# Varying an antibody Fv against a Bradyrhizobium DUF2147 protein

The target was a DUF2147 domain-containing protein from Bradyrhizobium: MKKLLTCVAAMGCLVALHSIAQARSAFDGSWDLVFVTQRGTCDPTYNFTVNITNGIVTHPNLIRFGGYVARSGAVRASVTVQDKFASGSGRLSSNSGRGRWSGHSGTARCSGYWTAQRN

The starting binder was an antibody Fv: VH: EVQLVESGGGLVQPGRSLRLSCTASGFTFSDYDMSWVRQAPGKGLEWVAEIGNDNVVLHTEYAESVKGRFTISRDDSKSIVYLQMNSLRTEDTALYYCTRERDLKRKRSGITVLYMDVWGKGTTVTVSS VL: DIQMTQSPSSVSASVGDRVTITCRASQSISVKLNWYQQKPGKAPKLLIYAASSLQSGVPSRFSGSGSGTDFTLTISSLQPEDFASYFCQQSNYDTSTFGGGTKVEME

Predicted starting complex, target first:
């Protein structure tokens, strides 16, 4: 949350800040992700539990897991672990989400879909 | 009953355009990926294009032989998939099938496999001068 | 692009014969290979998906096997309605590819 320290109307600043925080925070929380491989010889599934805070996607242990969720619920994210990479996009609603991903495991190119469920 | 009905084929000169339509019925169209497959007279099957079912993250793929000339699209409100064919060549002459794709998780391995479980009867495109 | 080499291109057989058709992929496709039957003047029909899974309504004389690059469709005892063309299809890569087809015809 950014502070608007010089706002002349404190009520106006609180309303604007509240609106921004509320819009981004609509998707905030813990989410379980399942990545399903449809094409390529990667593993059949990959599972992650991620946090969304002010629209920013993070993973508690994988520092190269990140992304953003727009106010519409549109999401873009990527993850890198050793020689594995995936990026994806899609949409979240209040308790679920879905989209597509593509990436590689070593030299094997893969793609598929992902689903999300809020915890 | 699940059905796919293609239309819009015809005889056209090289360099011209056609738009094929495939009307789907008997299933929830928006839940399925769709494809076009063609078959030249007396020849085998050639995959042409596919389109995903996600209206936010659009997915399309094309065979190299048609990339840049053909465009697949869908209208979920009408349950129709389209194939816009521009800059037609004589080698595009074929019977064009619309297909529905399914994905199924293989029980023991968990591997997802894509396959075409429903086919239309096709619509004929003839490109000839 | 993944190339699918299907053989033979045709086979002459009699009712009751065992018929074997093979497909070879230019790269590994795991088990992501499907088989289709096409009778003259008709649309293709799915027989087998995921290398070995039989589609509902398909007779048990049809079977599929293989993984990786080498795949086989077997008709254990050919019936009159089995004279048709057969196609394999890889679904592992972004661009799907069919084999060249095998015509099974009466000897």
């Amino acid at each position: 949350m950014k502070k608007l320290l010089t706002c002349v109307a404190a009520m106006g600043c609180l309303v604007a800040l509240h609106s921004i925080a509320q819009a981004r925070s609509a998707f905030d929380g813990s989410w379980d992700l399942v990545f399903v491989t449809q094409r390529g010889t990667c593993d059949p599934t990959y599972n992650f539990t991620v946090n969304i805070t002010n629209g920013i996607v993070t993973h508690p242990n994988l520092i190269r897991f990140g992304g953003y969720v727009a106010r519409s619920g549109a999401v873009r994210a990527s993850v890198t672990v050793q020689d594995k990479f995936a990026s994806g996009s899609g949409r979240l609603s209040s308790n679920s989400g879905r989209g597509r991903w593509s990436g590689h495991s070593g030299t094997a190119r893969c793609s598929g879909y992902w689903t999300a469920q809020r915890n | 009953e699940v059905q796919l009905v293609e239309s819009g084929g015809g005889l056209v000169q090289p360099g011209r355009s056609l738009r094929l339509s495939c009307t789907a019925s008997g299933f929830t169209f928006s839940d399925y990926d769709m494809s076009w497959v063609r078959q030249a007279p007396g020849k085998g099957l050639e995959w042409v294009a596919e389109i995903g079912n996600d209206n936010v993250v659009l997915h399309t793929e094309y065979a190299e032989s048609v990339k840049g000339r053909f465009t697949i699209s869908r209208d979920d409100s009408k349950s129709i998939v389209y194939l816009q064919m521009n800059s037609l060549r004589t080698e595009d002459t074929a019977l064009y099938y619309c297909t529905r794709e399914r994905d199924l998780k293989r029980k023991r391995s968990g591997i997802t496999v894509l396959y075409m479980d429903v086919w239309g009867k096709g619509t004929t495109v003839t490109v000839s001068s | 692009d993944i190339q699918m080499t299907q053989s033979p291109s045709s086979v002459s057989a009699s009712v009751g014969d065992r018929v074997t058709i093979t497909c070879r992929a230019s790269q590994s496709i795991s088990v992501k290979l499907n088989w289709y039957q096409q009778k003259p003047g008709k649309a293709p029909k799915l027989l087998i998906y995921a290398a070995s899974s039989l589609q509902s309504g398909v007779p048990s004389r049809f079977s599929g096997s293989g993984s990786g690059t080498d795949f086989t469709l077997t008709i254990s005892s050919l019936q009159p309605e089995d004279f048709a063309s057969y196609f394999c299809q890889q679904s592992n890569y972004d661009t799907s590819t069919f084999g060249g087809g095998t015509k099974v015809e009466m000897e």

The prefixes H: and L: mark the binder's heavy and light chains, and unprefixed residues belong to the target. Numbering runs sequentially along each chain and follows no antibody scheme.

The site considered here comprised the strand residues V36, T37, Q38, R39, R98, G99, R100 and S111, together with G40, T41 and P44 in loops. All structures and binding changes came from computer predictions of each variant's interface, and none was measured. The starting Fv, which could not be placed reliably on the target, was the first to serve as the best design so far.

## 1. H:G52->E

This swap in CDR-H2 was predicted to be damaging. Glutamate adds bulk and charge and allows less backbone freedom than glycine. Neither version settled into a trustworthy pose, however, so no particular contact could be blamed.

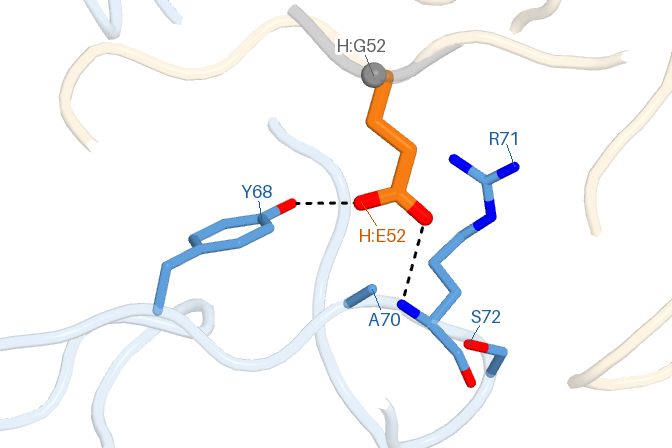
H:G52->E near target Y68, A70, R71 and S72, with the old binder laid onto the new pose, the old residue gray, the new one orange and the target blue. The close-ups each come from a single predicted structure, whose polar contacts are dashed; some don't hold up in repeat predictions, and the text doesn't count them.

## 2. H:L114->V

Shortening this CDR-H3 leucine to valine was also computed to be damaging. Valine remains hydrophobic but has less reach and less surface to bury. That may have mattered, although the placement was uncertain both before and after.

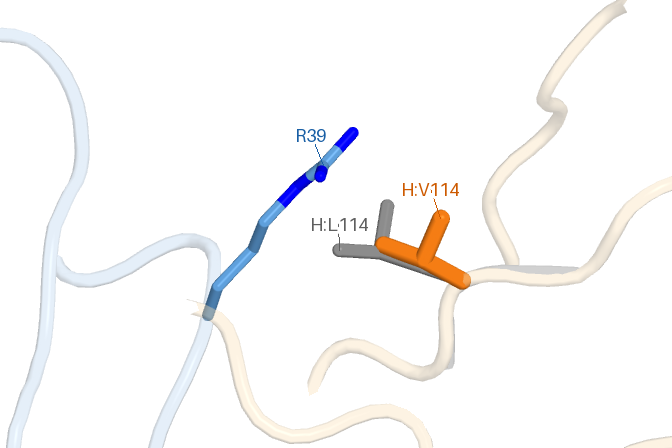
H:L114->V beside target R39, with the old binder laid onto the new pose.

## 3. L:K32->H

Histidine at this CDR-L1 position came out as damaging in the prediction. A long, positively charged side chain gave way to a shorter, mostly neutral ring. Without a reliable complex for either, the effects of charge and shape could not be separated.

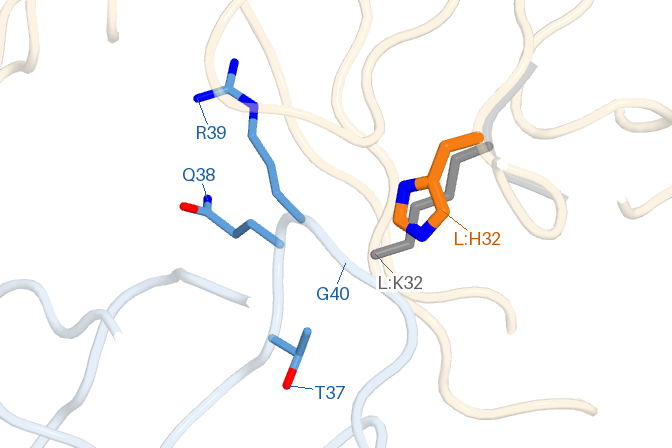
L:K32->H with target T37, Q38, R39 and G40.

## 4. H:G110->Y

Putting tyrosine in place of this CDR-H3 glycine was predicted to be damaging. Glycine permits turns that other residues make with difficulty, so the ring might have strained the loop. Neither model was certain enough to confirm this.

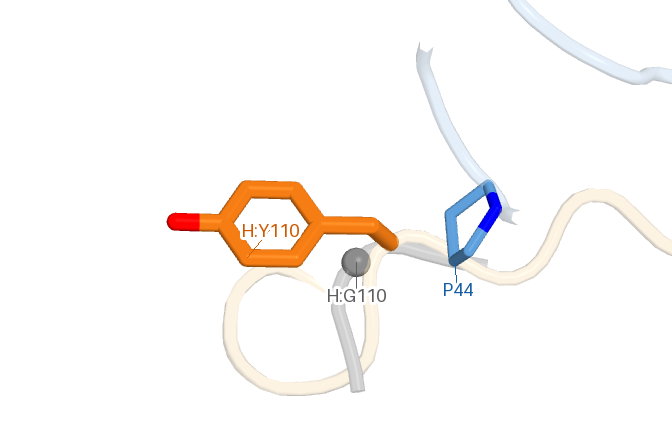
H:G110->Y with target P44.

## 5. H:S109->L

The neighbouring CDR-H3 swap had a damaging effect on modelled binding. It exchanged a small polar side chain for a larger hydrophobic one. The Fv still lacked a definite position, leaving no contacts to explain the result.

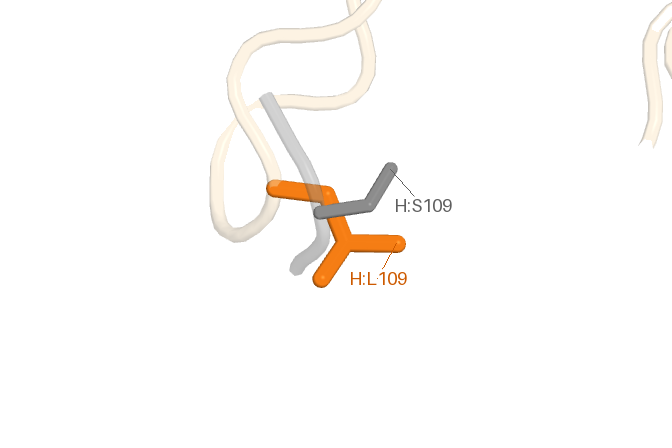
H:S109->L, with no target residue close enough to be drawn.

## 6. H:T112->S

Although conservative, this change in CDR-H3 was predicted to be damaging. Serine keeps threonine's hydroxyl but lacks its methyl group, which offers packing surface and restrains the backbone. Both poses were doubtful, so either role remained conjecture.

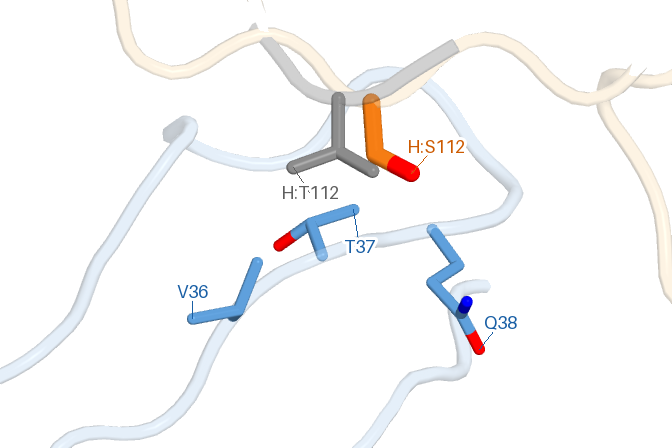
H:T112->S alongside target V36, T37 and Q38.

## 7. L:N92->R

The mutant with arginine at this CDR-L3 position carried a swap expected to be damaging. A compact neutral amide became a long cation, plausibly a poor match for a site bearing arginines. No dependable pose was available to test that idea.

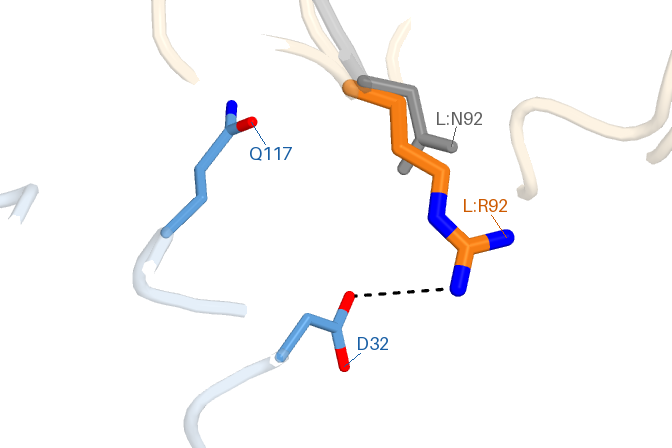
L:N92->R near target D32 and Q117, with the old binder laid onto the new pose.

## 8. H:T112->W

Tryptophan in place of the CDR-H3 threonine was computed to be damaging. Both a smaller and a much larger residue had now fared worse, suggesting that threonine's size or branching suited the position. The binding mode remained unresolved, and the starting Fv was still the best design so far.

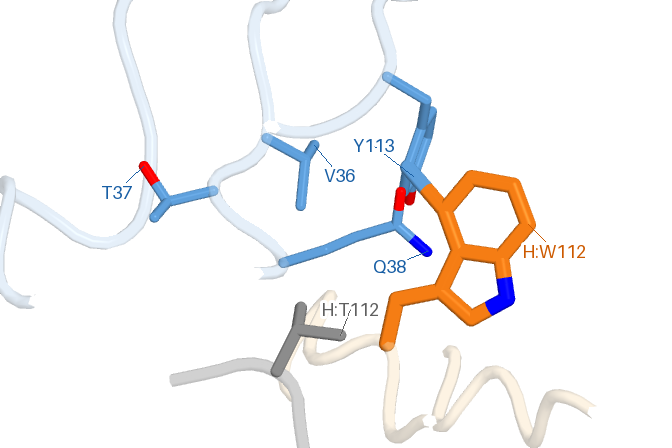
H:T112->W among target V36, T37, Q38 and Y113.

## 9. H:L114->F

Phenylalanine at this CDR-H3 position was predicted to be strongly advantageous. The leucine version had no dependable placement, whereas this mutant adopted a defined pose with the ring of H:F114 resting against Q38 and R39.

Glutamine and arginine have polar tips, but their methylene stems and flat end groups make good surfaces for an aromatic ring. The order of valine, then leucine, then phenylalanine suggested that greater reach and packing area helped here. The swap was carried forward in the new best design so far.

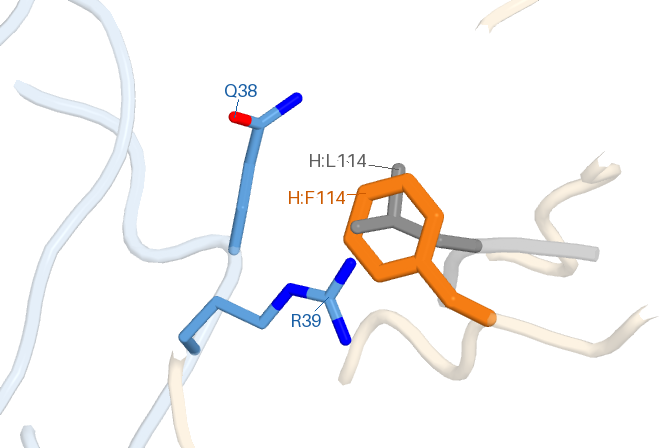
H:L114->F with target Q38 and R39.

## 10. H:H59->W

Enlarging this CDR-H2 histidine to tryptophan was predicted to be severely damaging. H:H59 had both hydrogen-bonded to R100 and lain against it, while the mutant could no longer be positioned with confidence. Tryptophan is also aromatic, but it is bulkier and lacks histidine's acceptor nitrogen, so it probably could not reproduce that arrangement.

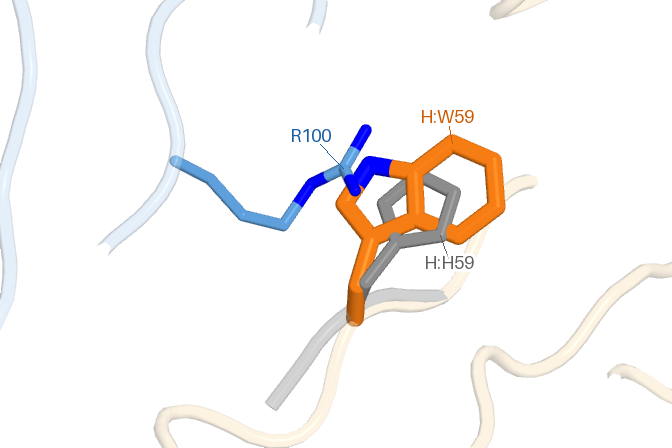
H:H59->W beside target R100, with the mutant laid onto the earlier design's pose.

## 11. H:H59->Q

Glutamine at the same position was likewise highly damaging in the calculation. The defined pose, in which histidine met R100, was lost again. Glutamine can form hydrogen bonds but has no ring. Taken with the tryptophan result, this suggested that R100 was best served by a compact ring with a suitably placed polar atom.

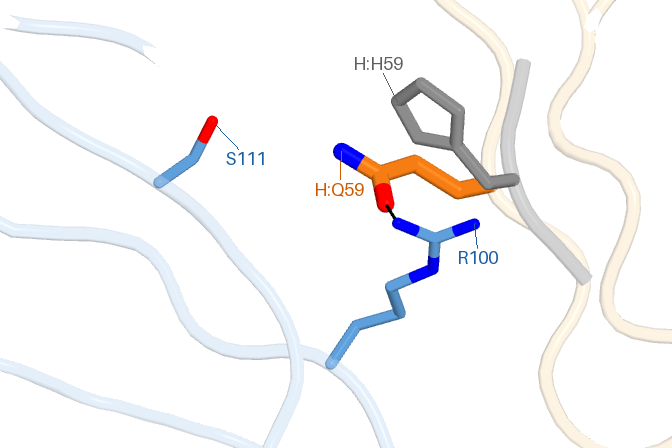
H:H59->Q with target R100 and S111.

## 12. H:D54->W

Trading this CDR-H2 aspartate for tryptophan was predicted to be damaging. H:D54 had formed a salt bridge with R98. The indole instead lay against R98, R100 and Y113, and nearby H:V57 lost its own packing against R98. The broader contact apparently did not repay the loss of the charge pair and the disturbance to a neighbour.

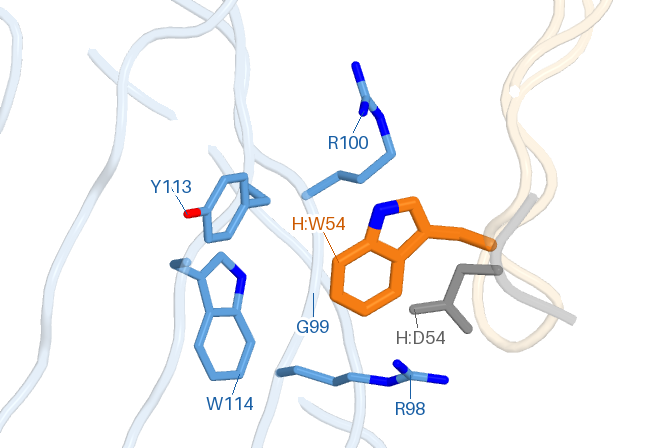
H:D54->W among target R98, G99, R100, Y113 and W114.

## 13. H:E101->D

Removing a methylene from this CDR-H3 acid was computed to be severely damaging. H:E101 had made a salt bridge with R39, but with aspartate the whole placement became uncertain. Since the charge was unchanged, geometry was the likely cause: the shorter side chain may have been unable to bring its carboxylate to the arginine.

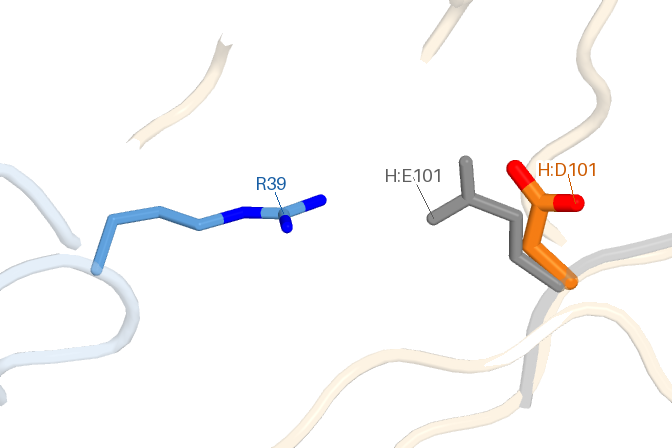
H:E101->D beside target R39, with the mutant laid onto the earlier design's pose.

## 14. H:D54->S

The prediction for serine at this CDR-H2 position was that it would be damaging. The salt bridge with R98 disappeared, serine found no lasting partner, and H:V57 again lost contact with R98. Small and large neutral residues had thus produced the same losses, pointing to the negative charge as aspartate's useful feature. The best design so far still carried only H:L114->F.

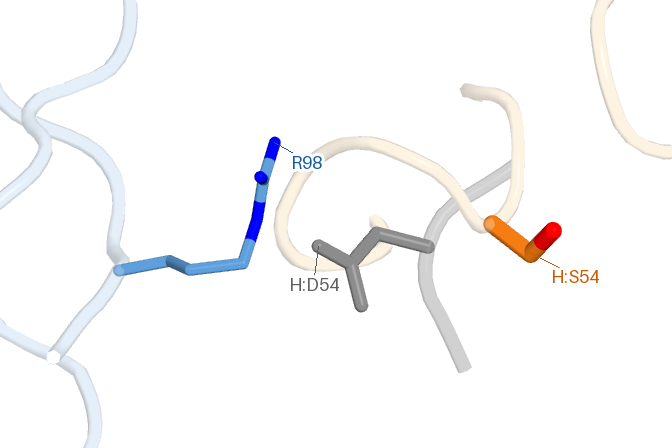
H:D54->S with target R98.

## 15. H:D33->Y

In CDR-H1, replacing aspartate with tyrosine was predicted to be advantageous. H:D33 had made no consistent contact with the target, whereas H:Y33 hydrogen-bonded to Q38 and R100. The rigid ring presumably carried its hydroxyl to partners that the short acid could not reach. Even at a basic site, then, an acid was not always the better choice. This swap joined H:L114->F in the best design so far.

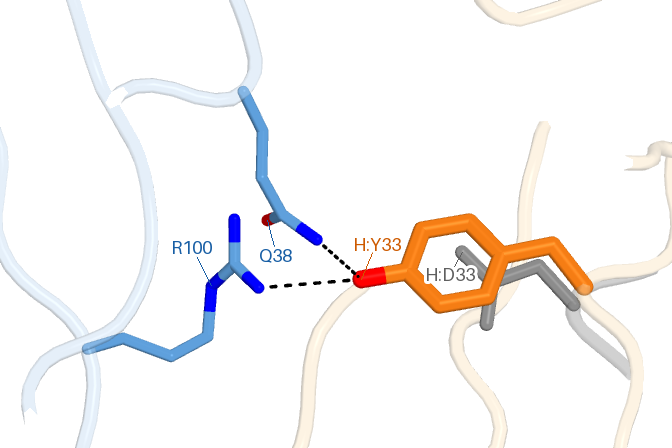
H:D33->Y with target Q38 and R100.

## 16. L:Y93->S

Trimming this CDR-L3 tyrosine to serine was advantageous for predicted binding, and the swap was kept. L:Y93 had only grazed R39, G40 and R109, and L:S93 merely brushed R39. These contacts did not explain the gain, though removing a bulky, little-used ring may have let the loop sit more comfortably.

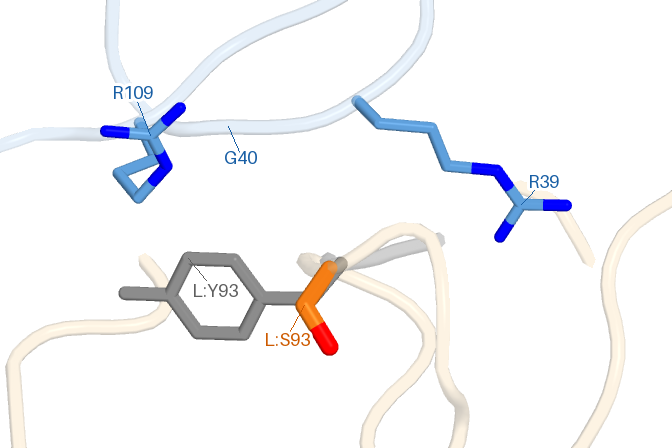
L:Y93->S near target R39, G40 and R109.

## The resulting design

The best design overall combined H:L114->F, H:D33->Y and L:Y93->S. It had a confidently modelled interface and was predicted to bind far better than the starting Fv.

Its sequence was: VH: EVQLVESGGGLVQPGRSLRLSCTASGFTFSDYYMSWVRQAPGKGLEWVAEIGNDNVVLHTEYAESVKGRFTISRDDSKSIVYLQMNSLRTEDTALYYCTRERDLKRKRSGITVFYMDVWGKGTTVTVSS VL: DIQMTQSPSSVSASVGDRVTITCRASQSISVKLNWYQQKPGKAPKLLIYAASSLQSGVPSRFSGSGSGTDFTLTISSLQPEDFASYFCQQSNSDTSTFGGGTKVEME

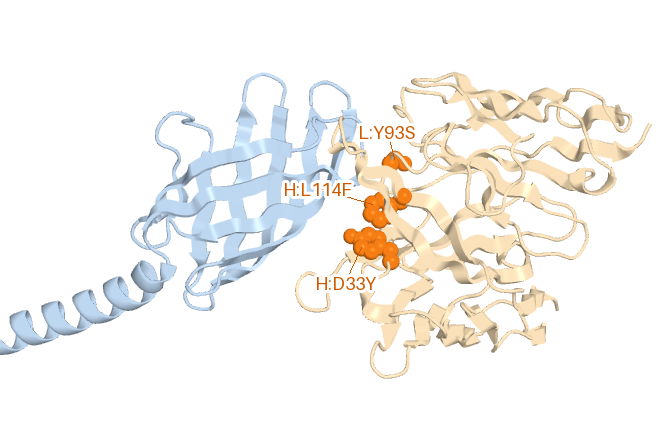
The whole final complex, with the target pale blue, the binder pale orange and the side chains that differ from the start as orange spheres.

## What this target wants from a binder

The predictions favored a binder organized around the target's arginines. At R39, they favored an acid of glutamate's length at H:E101 and an aromatic ring at H:F114, which also covered Q38. R98 was best paired with the carboxylate of H:D54. R100 suited the compact polar ring of H:H59 and the long reach of H:Y33, which also bonded to Q38. Further packing came from H:V57 across R98, G99 and R100, and from H:T112 against Q38.

The light chain held the stretch around R39 and G40, largely through hydrogen bonds involving backbone atoms. L:K32 bonded to the backbone of G40, the backbone of L:S91 bonded to R39, and L:N92 paired with G40 backbone to backbone. L:D94 lay against R39 and hydrogen-bonded to S111, while the small L:S93 was preferred to tyrosine.

The predictions argued most strongly against shortening H:E101 or replacing H:H59 with tryptophan or glutamine. They also disfavored neutralizing H:D54, even in return for broader packing. The swaps tried at H:G52, H:S109, H:G110, H:T112, L:K32 and L:N92 were unfavorable too, as was H:L114->V, but these were tested only without a settled pose and offered weaker guidance.